# Side-chain swaps in a nanobody against an ArsR family regulator

The starting design is a 126-residue nanobody that sits against helices of an ArsR family transcriptional regulator from Thermosphaera aggregans, with a smaller foothold on the target's C-terminal tail. Every structure and binding effect described here is computed, not measured.

Target sequence: MTLDEKIEVVIELLTRVLMKLEKLETELDRAGGDPYVYQISLELATFLSKPIVETLEAARRVYSVIAGFSEIDSISKAIIYVLSACEPYSISEITRKVRELRGSSSRRIISDRLRGLEARGVVVNVGSPQRPRFTLKACGDGKYGREA

Starting nanobody: EVQLVESGGGLVQPGGSLRLSCAASGRTLSLYSMAWFRQAPGQEREFVAGINWNGGNTLYADSVRGRFTNSRDNSKNTLYLQMNSLRAEDTAVYYCAALLSLSPRINVEPSDYDYWGQGTLVTVSS

Predicted starting complex, target first:
């Protein structure tokens, strides 16, 4: 199985658990019982499932981007990891987060790598030219359904 | 069960704007992929716009892209469709639809959706 297929299986299984909890809560409520245990279970399952799904989607974004490189330097890879959550970040924020991952980084090197990644269409500036903020292009890409 | 109620339809002149709302009850929408469909008289129901469970992916029919914006406010348990630059061909009954799914995929067929509202009429006429 491909990575995409494995991720889809996990998302489907989580969806099935949520659907079963929803059905059980509905059936007990209709029968005049107390659905409270299933309501709490559905809330907890939702709370736990959302970060799992978000992490799996971030991992998919990283793998899809890296698969497009025949060779990628470790600093550019770290930038892709930082941006995989789809939160727009300034160059200073990216520099700090890359430092957290790698132990060192310089703003100049991060800026140079971001320019290269932007030229390749991997990242986009969603801020202004004077105050740039970057995300992965894949974060705004509706590639599922009719218009990706 | 999820119950969906659309509102905000009405009569508007060409070039005008409307904002449709879809209020949900019974369940929070935060686990649901949501879509707008529309049906003109004598036509089949057609996909207009979709948004996945967390708002991370959106999809628009070509006929509305750039004019319509689909958004969700999970804190208000509501889906919105902002319709700008309206045309006579946008005249239809607009339906809100929901599907429990944590997938990023946005489904475009009416048969994919389990829950439906009763619709709100939008008429674009001079």
């Amino acid at each position: 199985m491909t990575l995409d297929e494995k991720i889809e299986v996990v998302i489907e299984l989580l969806t099935r658990v949520l659907m079963k909890l929803e059905k059980l809560e509905t059936e007990l409520d209709r029968a005049g019982g107390d659905p409270y245990v299933y309501q709490i279970s559905l809330e907890l399952a939702t709370f736990l499932s959302k970060p799992i799904v978000e992490t799996l989607e971030a991992a998919r974004r990283v793998y899809s981007v890296i698969a497009g490189f025949s060779e990628i330097d470790s600093i550019s890879k770290a930038i892709i990891y930082v941006l995989s959550a789809c939160e727009p970040y300034s160059i200073s924020e990216i520099t700090r987060k890359v430092r957290e991952l790698r132990g060192s980084s310089s703003r100049r090197i991060i800026s140079d790598r971001l320019r290269g990644l932007e030229a390749r269409g991997v990242v986009v500036n969603v801020g202004s030219p004077q105050r740039p903020r970057f995300t992965l292009k894949a974060c705004g890409d509706g590639k599922y359904g009719r218009e990706a | 069960e999820v119950q969906l109620v659309e509102s905000g339809g009405g009569l508007v002149q060409p070039g005008g704007s409307l904002r449709l709302s879809c209020a949900a009850s019974g369940r929070t929408l935060s686990l649901y992929s949501m879509a707008w469909f529309r049906q003109a008289p004598g036509q089949e129901r057609e996909f207009v716009a979709g948004i996945n469970w967390n708002g991370g992916n959106t999809l628009y029919a070509d006929s509305v892209r750039g004019r319509f914006t689909n958004s969700r406010d999970n804190s208000k348990n509501t889906l919105y469709l902002q319709m700008n630059s309206l045309r006579a061909e946008d005249t239809a009954v607009y339906y809100c639809a929901a599907l429990l799914s944590l997938s990023p995929r946005i489904n475009v067929e009416p048969s994919d959706y389990d829950y439906w509202g009763q619709g709100t009429l939008v008429t674009v006429s001079s």

Numbering runs sequentially along each chain, without any antibody scheme. In the binder's CDR1, Arg27 forms salt bridges with target Glu22 and Glu25, and Tyr32 hydrogen-bonds to Glu22. CDR2 lays Trp53 across target Lys50, Val53 and Glu54. CDR3 sets Leu100 and Leu102 against a hydrophobic patch around target Leu18, while framework Glu1 pairs with target Arg30.

Each variant is built on the running best, initially this design, and compared with it. All swaps are in the binder.

## 1. Leu100 to Ile

Leu100 in CDR3 packs against target Leu18 and Met19. Would dropping Leu100 to Ile from the panel mean missing a better binder?

Prediction: Yes, it is expected to bind better, and it becomes the running best. Ile100 rests on target Met19 and Glu22, and binder Tyr115 gains a hydrogen bond to Glu22. Branching nearer the backbone may suit this stretch of helix while keeping the contact hydrophobic.

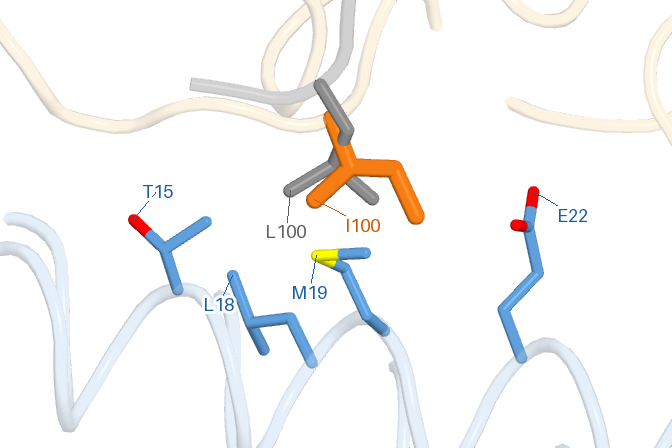
Leu100 to Ile, with the old side chain gray, the new one orange, and target Thr15, Leu18, Met19 and Glu22 blue. Dashes in these pictures mark polar contacts in a single prediction; the description keeps to bonds found in a majority of the models.

## 2. Ser101 to Thr

Ser101 in CDR3 only grazes target Thr15. Is binding diminished in the Ser101 to Thr variant?

Prediction: No, modelled binding is about the same, and Ser101 stays. Threonine also just brushes Thr15, so its extra methyl group apparently finds little to grip.

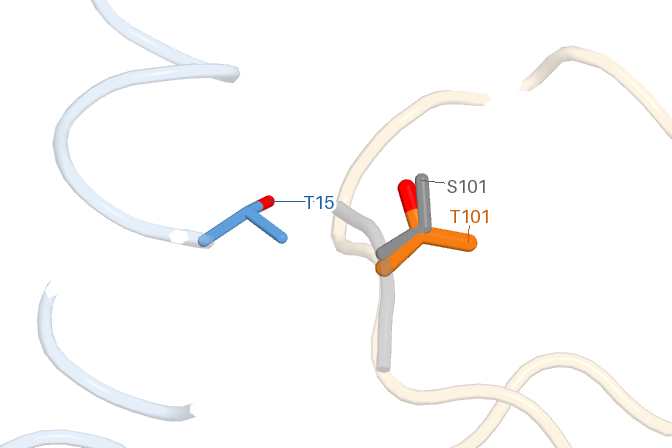
Ser101 to Thr beside target Thr15.

## 3. Tyr32 to Arg

Tyr32 in CDR1 hydrogen-bonds to target Glu22. Which label fits Tyr32 to Arg: beneficial, detrimental or neutral?

Prediction: Detrimental, so Tyr32 stays. Arg32 does form a salt bridge with Glu22, and binder Leu31 gains contact with target Leu18. Binder Arg27 already pairs with that glutamate, however, so another flexible cation may be a poor trade for a rigid ring that presents a hydroxyl.

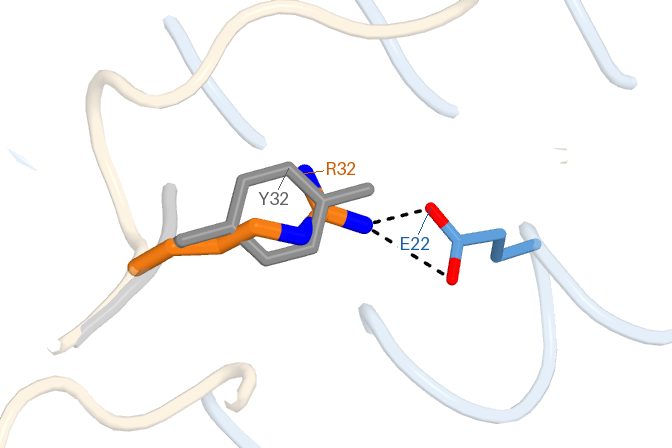
Tyr32 to Arg beside target Glu22.

## 4. Trp53 to Tyr and Leu59 to Tyr

In CDR2, Trp53 covers target Lys50, Val53 and Glu54, while Leu59 leans on Gly145 and Arg146 in the target's tail. Is swapping both to Tyr favourable or unfavourable for binding?

Prediction: Neither; the pair looks neutral and is not carried forward. Tyr53 keeps Lys50 and Val53 but loses Glu54, and Tyr59 shifts to target Glu147. A smaller ring may suffice at 53, though the swaps could also offset each other.

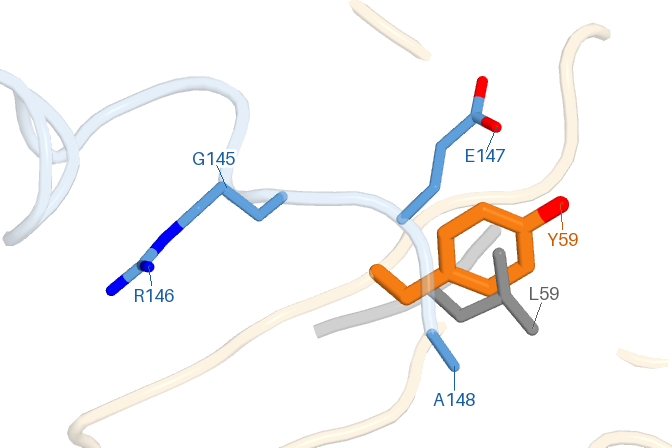
Leu59 to Tyr near target Gly145, Arg146 and Glu147.

## 5. Arg105 to Lys

Arg105 in CDR3 makes a salt bridge with target Glu8. Does Arg105 to Lys rate as positive, negative or null for affinity?

Prediction: Null, most likely, and Arg105 stays. Lysine keeps the charge but loses the bridge, making only glancing contact with target Glu147. The bridge probably contributes little, as is common for ion pairs exposed to water.

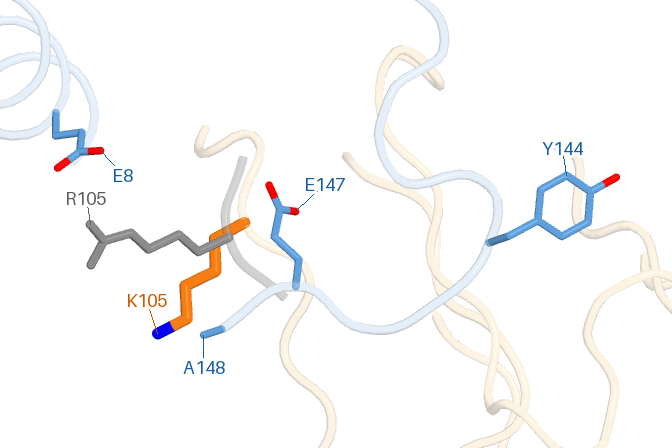
Arg105 to Lys with target Glu8, Tyr144 and Glu147.

## 6. Leu31 to Phe

In the running best, Leu31 of CDR1 lightly brushes target Thr46. Would skipping Leu31 to Phe mean overlooking a better binder?

Prediction: No, it should bind about equally, so Leu31 stays. The ring packs against target Leu18, Leu42 and Thr46, but binder Arg27 stops packing on Glu22. The loss may cancel the gain, or added bulk may simply be worth little here.

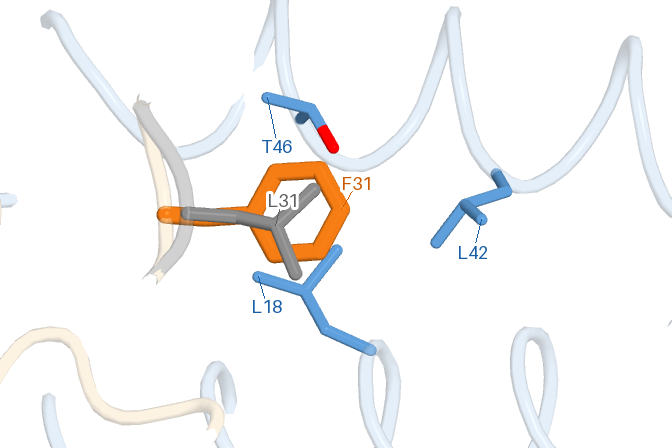
Leu31 to Phe among target Leu18, Leu42 and Thr46.

## 7. Thr28 to Ser and Ile100 to Leu

Thr28 in CDR1 has no lasting target contact, while Ile100 rests on target Met19 and Glu22. Does combining Thr28 to Ser with Ile100 to Leu diminish binding?

Prediction: Yes, computed binding is diminished, and neither swap is kept. Ser28 makes no lasting contact either, and Leu100 returns to target Leu18 and Met19. Binder Tyr115 loses its hydrogen bond to Glu22, and binder Leu102 loses target Leu14. Variant 1, which isolates position 100, points to the leucine, though Ser28 could contribute.

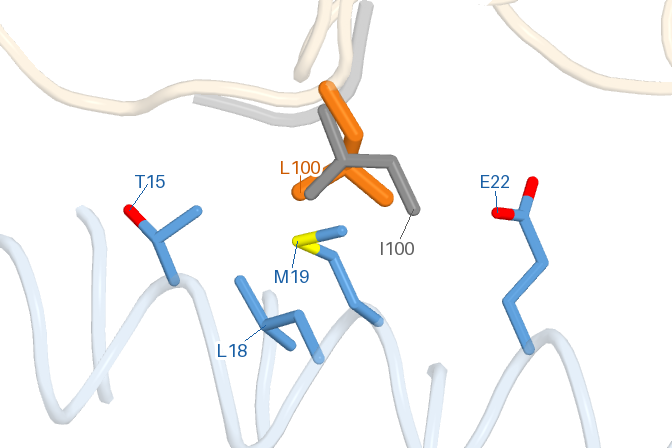
Ile100 to Leu against target Leu18, Met19 and Glu22.

## 8. Ile100 to Arg

Ile100 lies against hydrophobic Met19 and acidic Glu22 of the target. Is Ile100 to Arg beneficial, detrimental or neutral?

Prediction: Strongly detrimental, and Ile100 stays. No reliable bound arrangement emerges, so there are no new contacts to read. Despite the nearby glutamate, a long, charged side chain probably cannot fit this largely nonpolar spot.

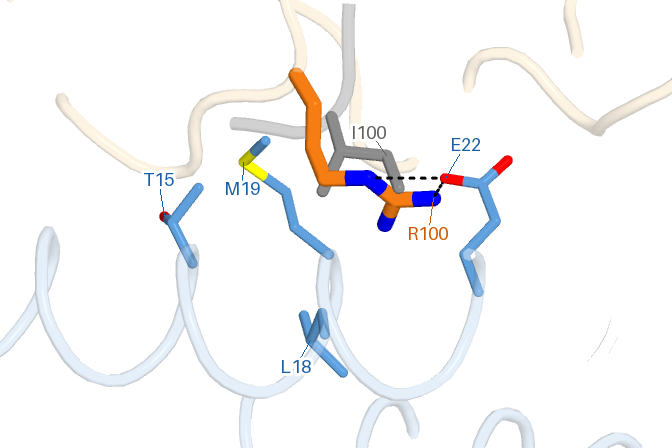
Ile100 to Arg with target Thr15, Leu18, Met19 and Glu22.

## 9. Val108 to Gly

Val108 in CDR3 makes no persistent contact with the target. Is Val108 to Gly favourable or unfavourable?

Prediction: Neither; it looks neutral, and Val108 stays. Glycine is likewise out of contact. Elsewhere, binder Asn57 picks up target Gly142, and binder Arg27 loses its packing and salt bridge with Glu22. These shifts seem to have little net effect.

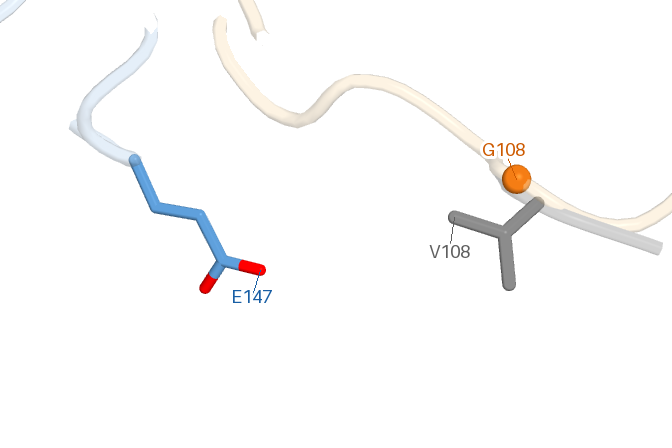
Val108 to Gly with target Glu147.

## 10. Leu59 to Thr

Leu59 in CDR2 leans on target Gly145 and Arg146. For affinity, is Leu59 to Thr positive, negative or null?

Prediction: Most likely null, so Leu59 stays. The smaller, more polar threonine only skims target Glu147 and Ala148. The tail may be too mobile for packing against it to matter much.

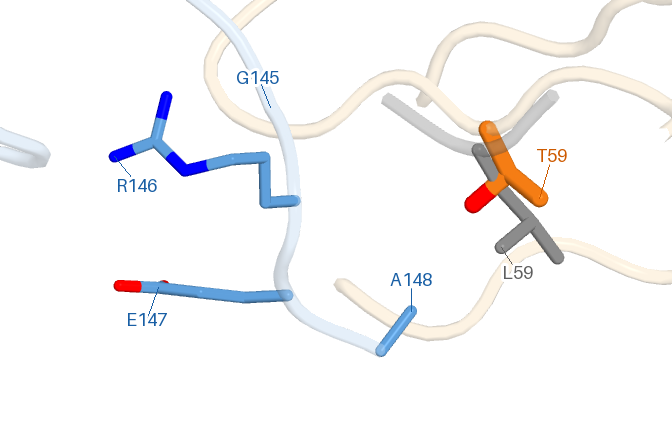
Leu59 to Thr near target Gly145, Arg146, Glu147 and Ala148.

## 11. Leu102 to Ile

Leu102 in CDR3 nestles among target Leu14, Leu18 and Val53, with its backbone hydrogen-bonded to target Thr15. Would leaving out Leu102 to Ile mean missing a better binder?

Prediction: No, drop it; expected binding declines sharply, and no dependable complex is obtained. Isoleucine is similarly hydrophobic, so shape is the likely cause. Its earlier branch may crowd the pocket or disturb the backbone hydrogen bond. The swap that helps at 100 does not transfer to 102.

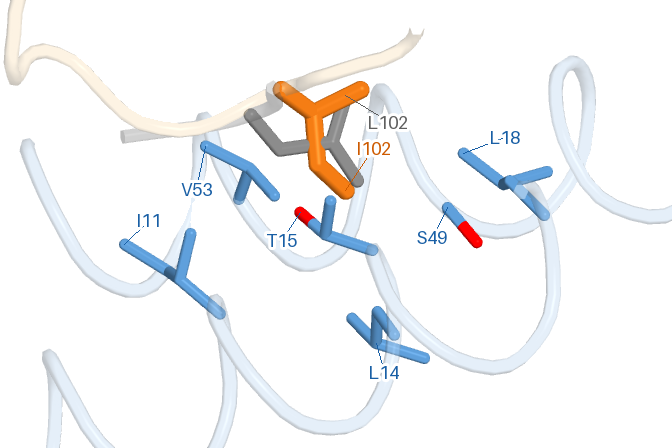
Leu102 to Ile with target Leu14, Thr15, Leu18 and Val53.

## 12. Arg105 to Asn

Arg105 in CDR3 pairs with target Glu8. Is binding diminished when Arg105 to Asn removes its charge?

Prediction: No, modelled binding is essentially undiminished, and Arg105 stays. Asparagine holds no steady target contact, and binder Arg27 stops packing on Glu22. Together with the lysine variant, this suggests that the Glu8 bridge is dispensable.

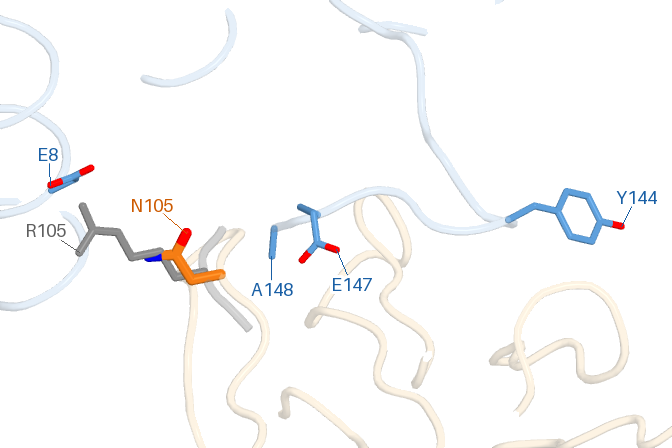
Arg105 to Asn with target Glu8, Tyr144 and Glu147.

## 13. Ser30 to Asp

In the running best, Ser30 of CDR1 makes only faint contact with target Thr46 and Lys50. Which label suits Ser30 to Asp: beneficial, detrimental or neutral?

Prediction: Beneficial, and this becomes the running best. Asp30 packs against Lys50 and forms a salt bridge with it. The short acidic side chain seems well placed to turn a marginal contact into a firm charge pair.

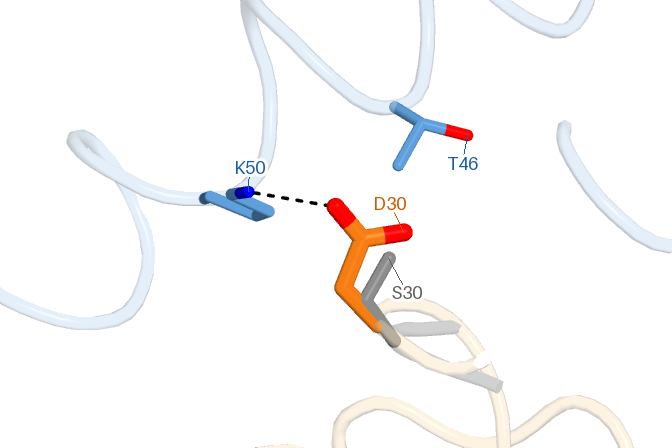
Ser30 to Asp beside target Thr46 and Lys50.

## 14. Leu31 to Thr and Tyr115 to Trp

Leu31 in CDR1 skims target Leu18, Leu42 and Thr46, while Tyr115 in CDR3 packs against and hydrogen-bonds to target Glu22. Is Leu31 to Thr together with Tyr115 to Trp favourable or unfavourable?

Prediction: Favourable, and both swaps enter the running best. Thr31 settles against target Leu18, Thr46 and Lys50. Trp115 keeps the Glu22 contacts, and its larger ring also reaches target Thr26. Binder Tyr32 now packs on Glu22 too, although binder Asp114 comes close to that like charge. Snugger packing plausibly explains the gain, but neither swap can be credited alone.

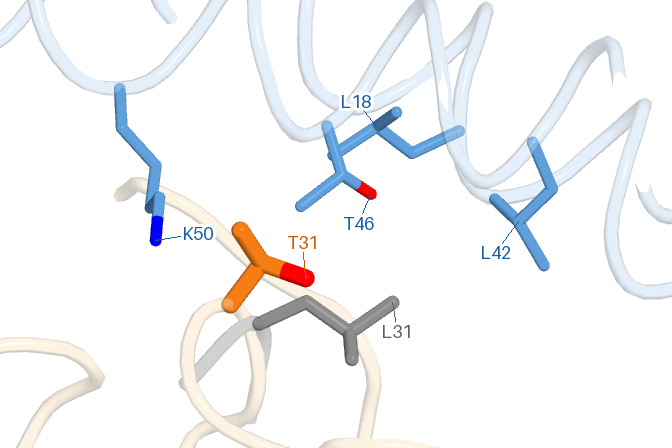
Leu31 to Thr among target Leu18, Leu42, Thr46 and Lys50.

## 15. Asn57 to Arg and Ile100 to Pro

Asn57 in CDR2 grazes target Gly142, Tyr144 and Arg146, and Ile100 now packs on target Leu18, Met19 and Glu22. Does Asn57 to Arg plus Ile100 to Pro rate as positive, negative or null for affinity?

Prediction: Negative, most likely, and neither is kept. Arg57 hydrogen-bonds to the backbone of target Asp141 but approaches positively charged target Arg61. Pro100 retains only Met19, and binder Trp115 loses its hold on Glu22. Gains elsewhere, including binder Arg105 bridging to target Glu8, do not compensate. Repulsion, lost packing or both could be responsible.

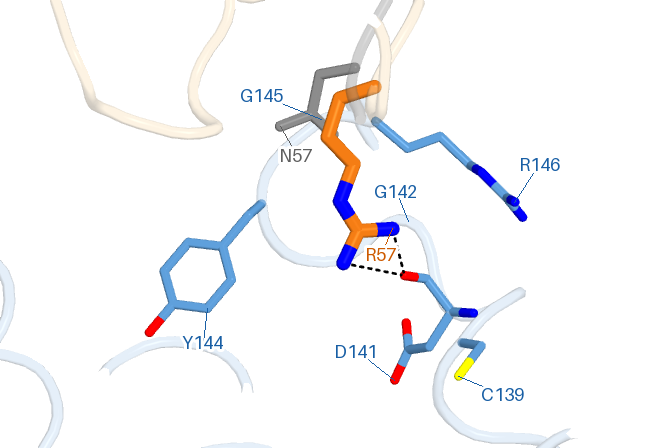
Asn57 to Arg near target Asp141, Gly142, Tyr144 and Arg146.

## 16. Tyr32 to Phe and Pro104 to Gly

Tyr32 in CDR1 packs against and hydrogen-bonds to target Glu22, while Pro104 in CDR3 rests on target Tyr144. Would passing over Tyr32 to Phe with Pro104 to Gly forfeit a better binder?

Prediction: No, expected binding declines, and both are discarded. Neither new residue keeps steady contact with the target. Binder Trp115 loses its hydrogen bond to Glu22, and binder Arg27 gains packing there but loses its bridge to target Glu25. Removing the hydroxyl may unsettle this network, and glycine may loosen CDR3, but the effects cannot be separated.

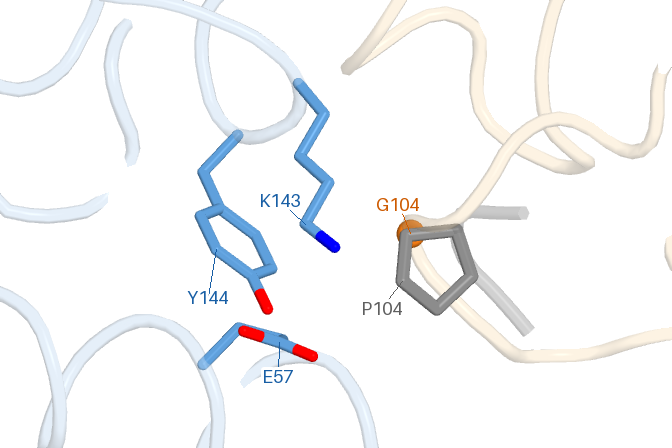
Pro104 to Gly with target Glu57, Lys143 and Tyr144.

## 17. Ser103 to Asp

Ser103 in CDR3 just brushes target Ile11 and Thr15. Is binding diminished in the Ser103 to Asp variant?

Prediction: Yes, computed binding is diminished, so Ser103 stays. Aspartate makes the same faint contacts, which leave the decline unexplained. One possibility is the cost of placing an unpaired charge beside hydrophobic Ile11.

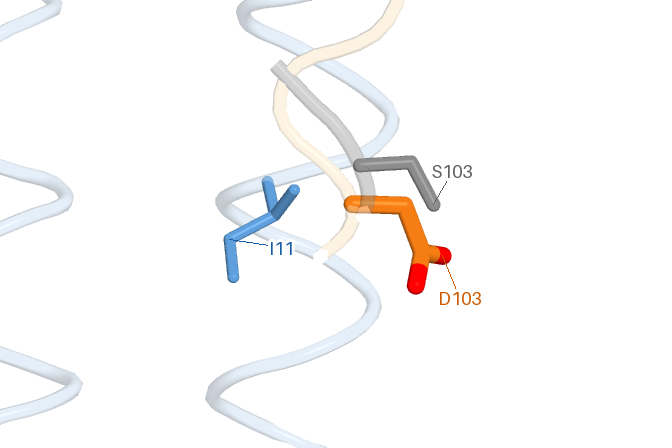
Ser103 to Asp beside target Ile11.

## 18. Leu59 to Asn

Leu59 in CDR2 now leans on target Gly145. Is Leu59 to Asn beneficial, detrimental or neutral?

Prediction: Neutral, and Leu59 stays. Asparagine has no lasting target contact, which agrees with the threonine variant in suggesting that this position contributes little.

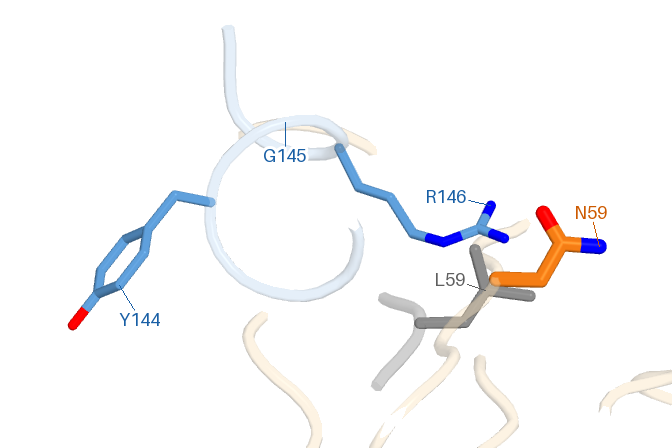
Leu59 to Asn near target Tyr144, Gly145 and Arg146.

## The resulting design

The overall best is variant 14, which carries Ser30 to Asp, Leu31 to Thr, Leu100 to Ile and Tyr115 to Trp. It is predicted to bind far better than the starting design, with moderate confidence in the modelled interface.

Final nanobody: EVQLVESGGGLVQPGGSLRLSCAASGRTLDTYSMAWFRQAPGQEREFVAGINWNGGNTLYADSVRGRFTNSRDNSKNTLYLQMNSLRAEDTAVYYCAALISLSPRINVEPSDYDWWGQGTLVTVSS

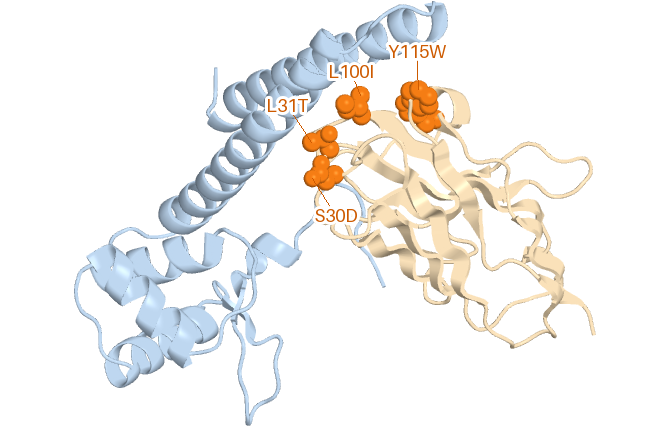
The whole final complex, with the target pale blue, the binder pale orange and the side chains that differ from the start as orange spheres.

## What this target wants from a binder

The predictions favor precisely shaped hydrophobic side chains on the helical patch formed by target Leu14, Leu18, Met19 and Val53: isoleucine at binder position 100 and leucine at 102. Around target Glu22, they favor rings that both pack and donate a hydrogen bond, as binder Tyr32 and Trp115 do, alongside the positive charge of binder Arg27.

Target Lys50 is best met by aspartate at binder position 30, with an aromatic ring at 53 lying across it. Compact Thr31 also appears to fit, though its support is shared with Trp115. Binder positions 59, 101, 105 and 108 seem tolerant, and changing contacts with the target's tail brings no predicted gain.

The predictions argue most strongly against arginine at binder position 100 and isoleucine at 102, and also against arginine at 32 and aspartate at 103. Arg57 with Pro100, and Phe32 with Gly104, are disfavored as pairs. A nearby opposite charge is not enough to justify a charged swap, especially where it would replace a well-fitted ring or hydrophobic side chain.